Engineer: The target is a bacterial DUF3781 domain-containing protein: MTLGCHILCDRIAFMENKNALLENISQLHTTPMGVDRIRRNLNLGEDVADVVGWCRERVCDERAEITRNGKNWYCRIDGAIITVNAYCYTIITAHKA

The starting nanobody, numbered sequentially along its chain, is: QVQLVESGGGLVQAGGSLRLSCAVSGRTDDDYAVGWFRQAPGKEREFVATIFWDDGDTLYADSVKGRFTISRDTAKNMVFLQMNSLKIEDTALYYCAVGRLSATGGTSSVEGYPYWGQGTQVTVSS

How does it sit?

Analyst: All structures and outcomes here are model predictions, untested by experiment. In CDR2, Asp54 and Asp55 form salt bridges with target Arg37, and Asp57 with target Arg40. CDR1's Tyr32 rests against target Met33, Arg37 and Ile92. In CDR3, Leu101 lies on target Thr90 and Ile92, while Thr107 hydrogen-bonds to target Asp36.

Engineer: What about glycine in place of Arg100 and asparagine in place of Ala103, in CDR3?

Analyst: This step is expected to enhance affinity, and both edits carry forward. Arg100 and Ala103 only grazed the target. Gly100 makes no steady contact, but Asn103 hydrogen-bonds to target Thr31 and lies against Met33. Its amide plausibly helps, though neither edit is isolated.

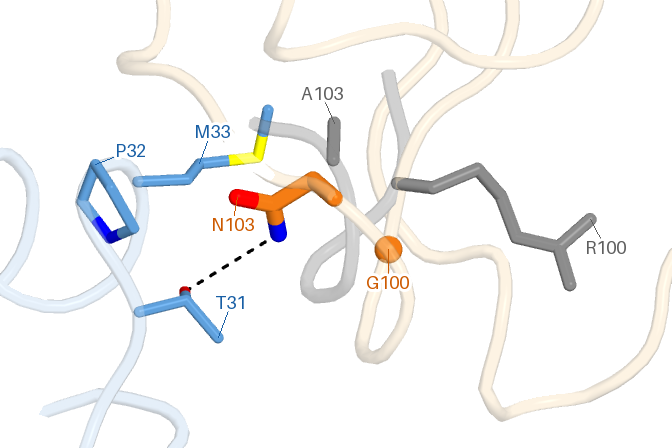
Asn103 and Gly100 near target Thr31, Pro32 and Met33, with old side chains gray, new ones orange and target residues blue. In every panel, a dashed line is a polar contact in that particular model; the discussion ignores those that don't recur across predictions.

Engineer: And alanine in place of Gly99, with valine in place of Pro114?

Analyst: The design falls far behind in the prediction, with no reliable pose. Neither original CDR3 residue held the target steadily, so contacts don't explain it.

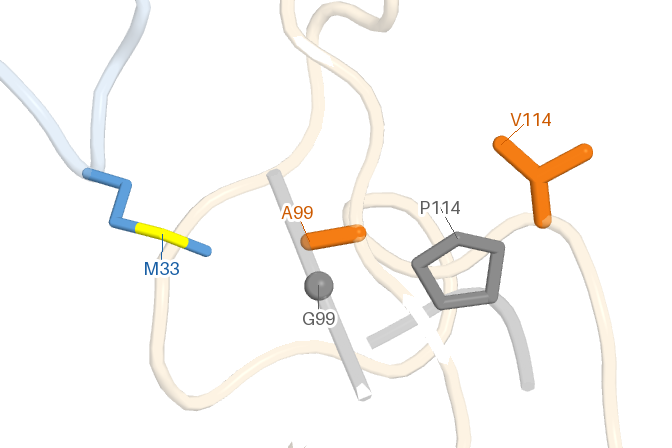
Ala99 and Val114, with target Met33.

Engineer: Suppose valine in place of Pro114 comes with arginine in place of Ser109?

Analyst: That is predicted to be strongly deleterious, again without a convincing pose. Ser109 had no steady contact either. Both steps remove Pro114, suggesting its rigid ring supports the loop's shape.

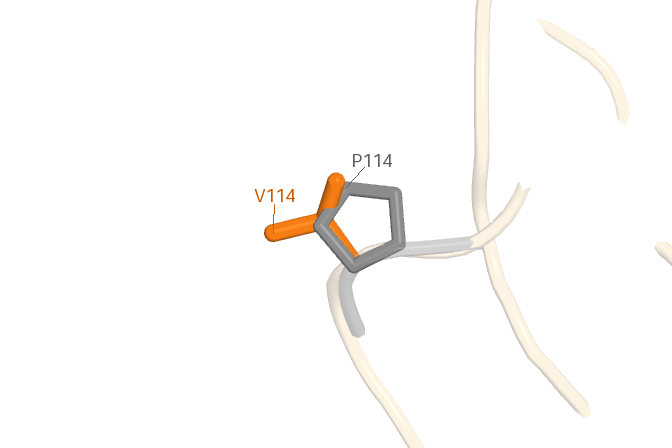
Val114 laid onto the earlier pose.

Engineer: How about glycine in place of Asp55 and tryptophan in place of Thr107?

Analyst: By the model, it is much less likely to bind, and its placement is uncertain. Asp55 paired with target Arg37 and His95, and Thr107 hydrogen-bonded to target Asp36. Losing the charge or the small hydroxyl side chain could each be costly.

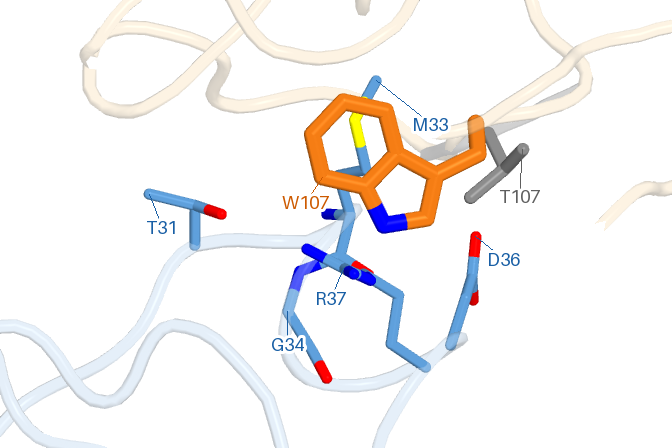
Tryptophan at 107 on the earlier pose, near target Met33, Asp36 and Arg37.

Engineer: What follows from leucine in place of Asp30 and phenylalanine in place of Asn103?

Analyst: They are expected to reduce affinity sharply. Leu30 loses CDR1's original Asp30 pairing with target Lys71, although binder Asp29 takes it over. Phe103 leaves target Thr31 and Met33 for His29, and its ring cannot supply the amide's hydrogen bond.

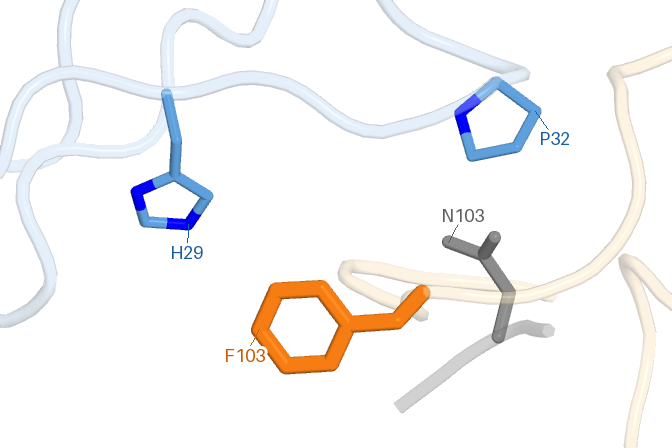
Phenylalanine at 103 near target His29 and Pro32, with the old binder overlaid.

Engineer: And proline in place of Ala33, with alanine in place of Asn103?

Analyst: This comes out behind in the prediction. Binder Pro33 keeps alanine's contact with target Met33, but Ala103 gives up the bond to target Thr31, and binder Tyr32 loses its packing. Either edit could be responsible.

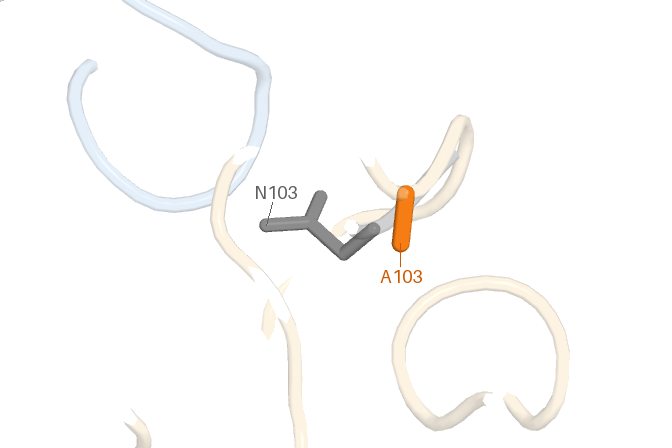
Alanine at 103, with the old binder overlaid.

Engineer: What about isoleucine in place of Asp31 in CDR1 and proline in place of Thr58 in CDR2?

Analyst: The pair is predicted to be beneficial and joins the best design so far. Binder position 31 still has no steady contact, and Pro58 keeps the backbone hydrogen bond to target Arg40. Any benefit may be indirect: binder Tyr32 gains hydrogen bonds to target Arg37 and the Ile92 backbone.

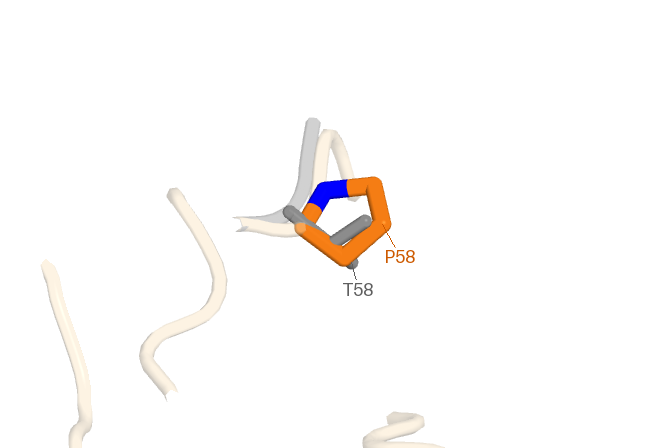
Proline at 58, with the old binder overlaid.

Engineer: How do proline in place of Leu101 and asparagine in place of Gly105 fare?

Analyst: They come out far behind in the prediction, with no dependable pose. Leu101 covered target Asn85 and Thr90, while Gly105 skimmed target Pro32 and Met33. Proline shortens the side chain's reach, and either edit might distort CDR3.

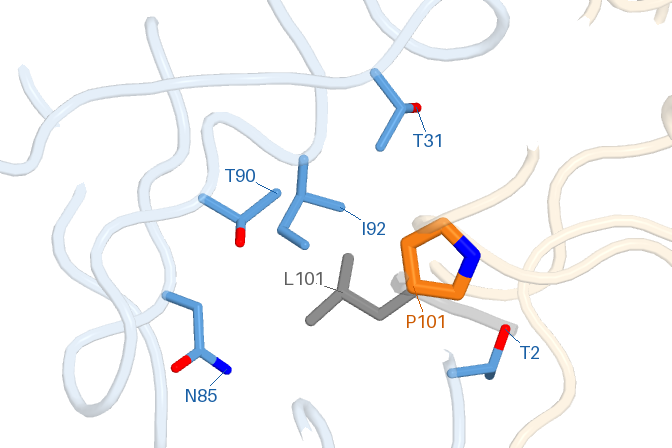
Proline at 101 near target Asn85, Thr90 and Ile92.

Engineer: And tyrosine in place of Leu101, with leucine in place of Gly112?

Analyst: The step is predicted to be neutral, so neither is kept. Tyr101 extends leucine's coverage to target Cys88 and Ile92, and Leu112 reaches target Thr31. However, the pose shifts and binder Tyr32 leaves target Met33 and Arg37, perhaps cancelling the gains.

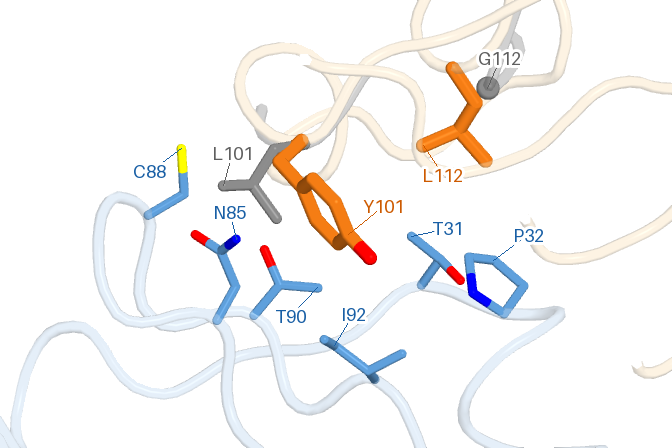
Tyr101 and Leu112 near target Thr31, Cys88, Thr90 and Ile92, with the old binder overlaid.

Engineer: What of tryptophan in place of Leu101 and lysine in place of Thr104?

Analyst: Together they are expected to reduce affinity. Trp101 keeps target Thr90 but trades Asn85 for Ile92. Lys104, like threonine, only brushes target Pro32. These small contact changes don't clearly explain the decline.

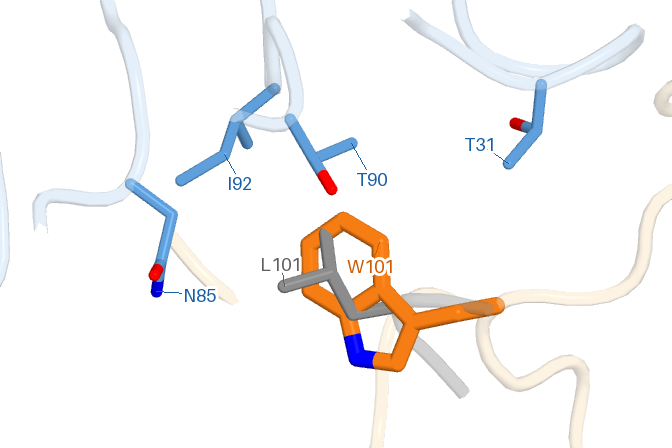
Tryptophan at 101 near target Asn85, Thr90 and Ile92.

Engineer: And aspartate in place of Leu101, with leucine in place of Tyr113?

Analyst: That design is far less likely to bind, by the model, which cannot place it reliably. Aspartate puts charge where leucine lay on uncharged target residues, and Tyr113's ring is taken off target Met33. Either could weaken the packing.

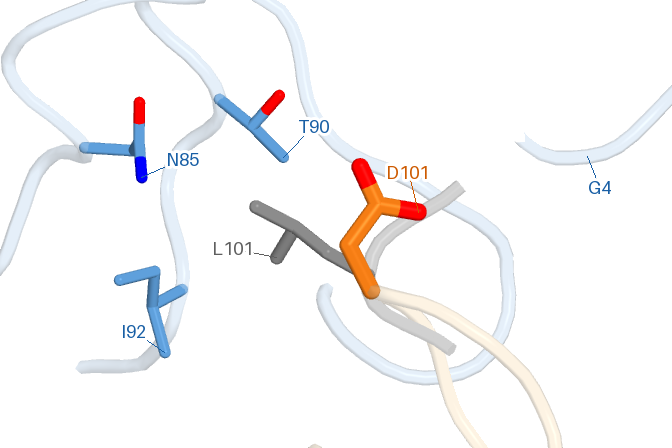
Aspartate at 101 on the earlier pose, near target Asn85, Thr90 and Ile92.

Engineer: How about tryptophan in place of Pro58 and alanine in place of Gly99?

Analyst: This comes out ahead in the prediction and becomes the best design so far. Trp58 loses the backbone bond to target Arg40, but Ala99's methyl now meets target Met33, and binder Leu101 reaches target Cys88. Added nonpolar contact may help. The result also points to Val114 as the earlier problem when paired with Ala99.

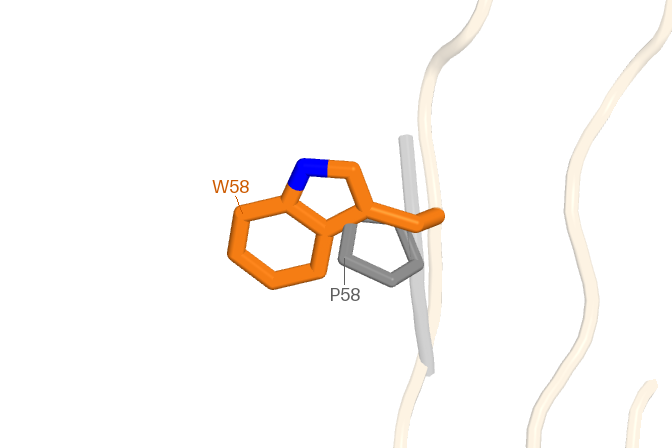
Tryptophan in place of Pro58.

Engineer: Then tyrosine in place of Phe52 and alanine in place of Gly105?

Analyst: Affinity is expected to stay about the same, and the edits are not retained. Either ring at 52 lies against target Arg37, and either residue at 105 just skims target Pro32 and Met33. The extra hydroxyl and methyl seem tolerated.

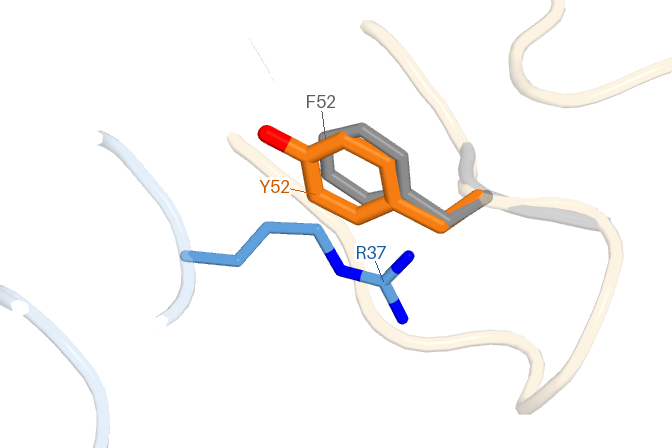
Tyrosine at 52 beside target Arg37, with the old binder overlaid.

Engineer: What about tyrosine in place of Asp54 and tyrosine in place of Thr107?

Analyst: The combination is predicted to be severely deleterious, and no trustworthy pose emerges. Tyrosine cannot reproduce Asp54's salt bridge with target Arg37, and may be too bulky where Thr107 bonded to target Asp36.

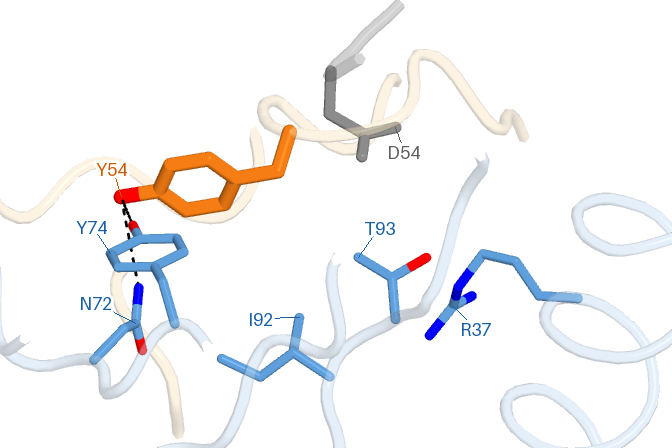
Tyrosine at 54 near target Arg37, Tyr74 and Ile92.

Engineer: And threonine in place of Asn103, with leucine in place of Thr107?

Analyst: A large reduction in affinity is expected, with the pose unresolved. Asn103 hydrogen-bonded to target Thr31 and the Met33 backbone, which threonine may be too short to do. Leucine has no hydroxyl for target Asp36. Every replacement at 107 fares badly, though always alongside another edit.

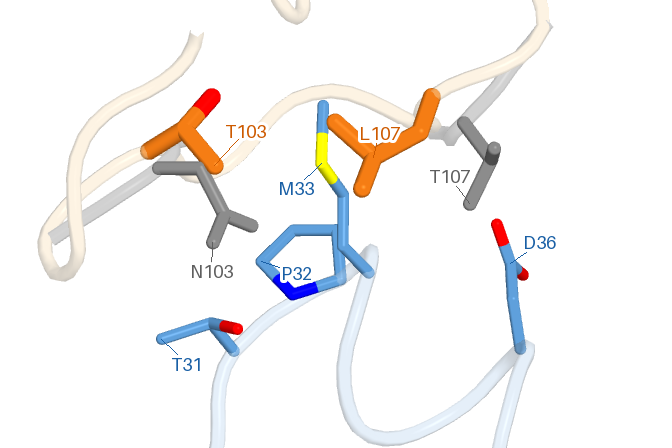
Thr103 and Leu107 on the earlier pose, near target Thr31, Met33 and Asp36.

Engineer: How do threonine in place of Asp54 and leucine in place of Gly112 do?

Analyst: They fall far behind in the prediction. Thr54 loses the salt bridge to target Arg37 and only grazes Ile92. Leu112 presses on target Thr31 and Met33, and the pose shifts again. Since the earlier Leu112 step was neutral, the missing charge is the likelier cause.

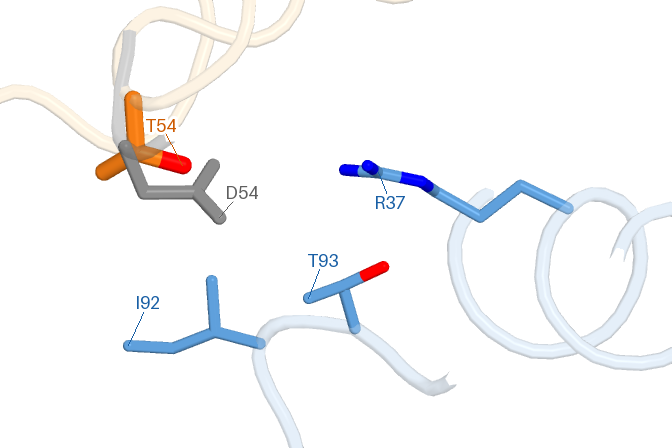
Threonine at 54 near target Arg37, Ile92 and Thr93.

Engineer: And tyrosine in place of Asp29, with isoleucine in place of Thr104?

Analyst: The model makes binding much less likely and finds no settled pose. Asp29 held target Lys71 through its backbone, and Thr104 hardly touched target Pro32, so the contacts offer little explanation.

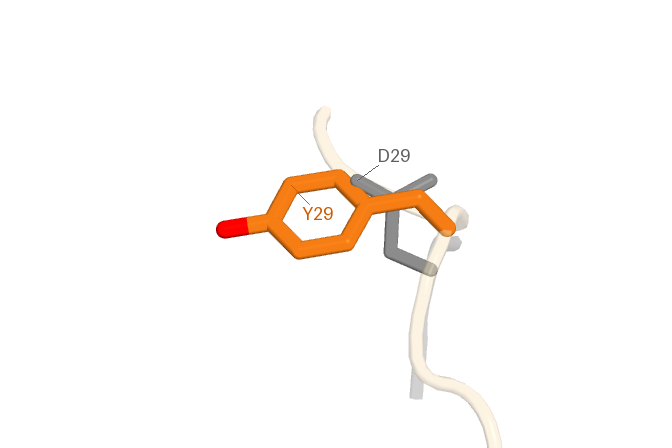
Tyrosine in place of Asp29.

Engineer: Which design is best overall?

Analyst: The one carrying Ile31, Trp58, Ala99, Gly100 and Asn103. It comes out far ahead of the start in the prediction, with a confidently modelled interface.

Its sequence is: QVQLVESGGGLVQAGGSLRLSCAVSGRTDDIYAVGWFRQAPGKEREFVATIFWDDGDWLYADSVKGRFTISRDTAKNMVFLQMNSLKIEDTALYYCAVAGLSNTGGTSSVEGYPYWGQGTQVTVSS

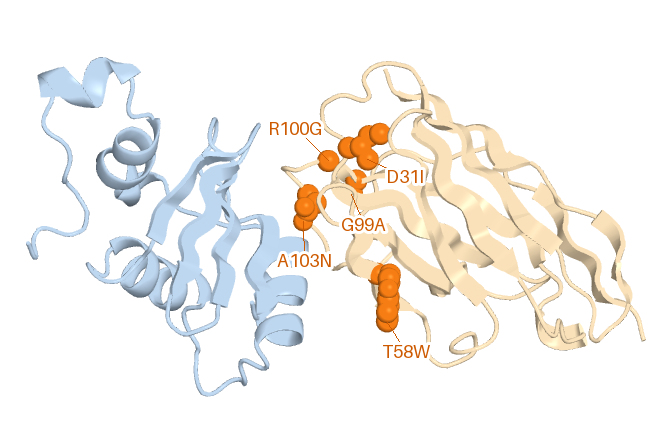
The final complex, target pale blue and binder pale orange, with side chains that differ from the start as orange spheres.

Engineer: What does this target want from a binder?

Analyst: The predictions favor aspartates at binder positions 54, 55 and 57, facing target Arg37 and Arg40, with an aromatic ring at 52. They favor compact hydrogen-bonding side chains along the target's helix: Asn103 for Thr31 and the Met33 backbone, and Thr107 for Asp36. Binder Tyr32, Ala99 and Tyr113 pack around target Met33, while leucine at 101, or possibly tyrosine, covers the target's patch around Thr90 and Ile92.

Because the edits came in pairs, individual effects remain inferences. Still, the predictions argue against removing the charge at 54 or 55, replacing Asn103 or Pro114, adding bulk at 107, and putting proline or aspartate at 101.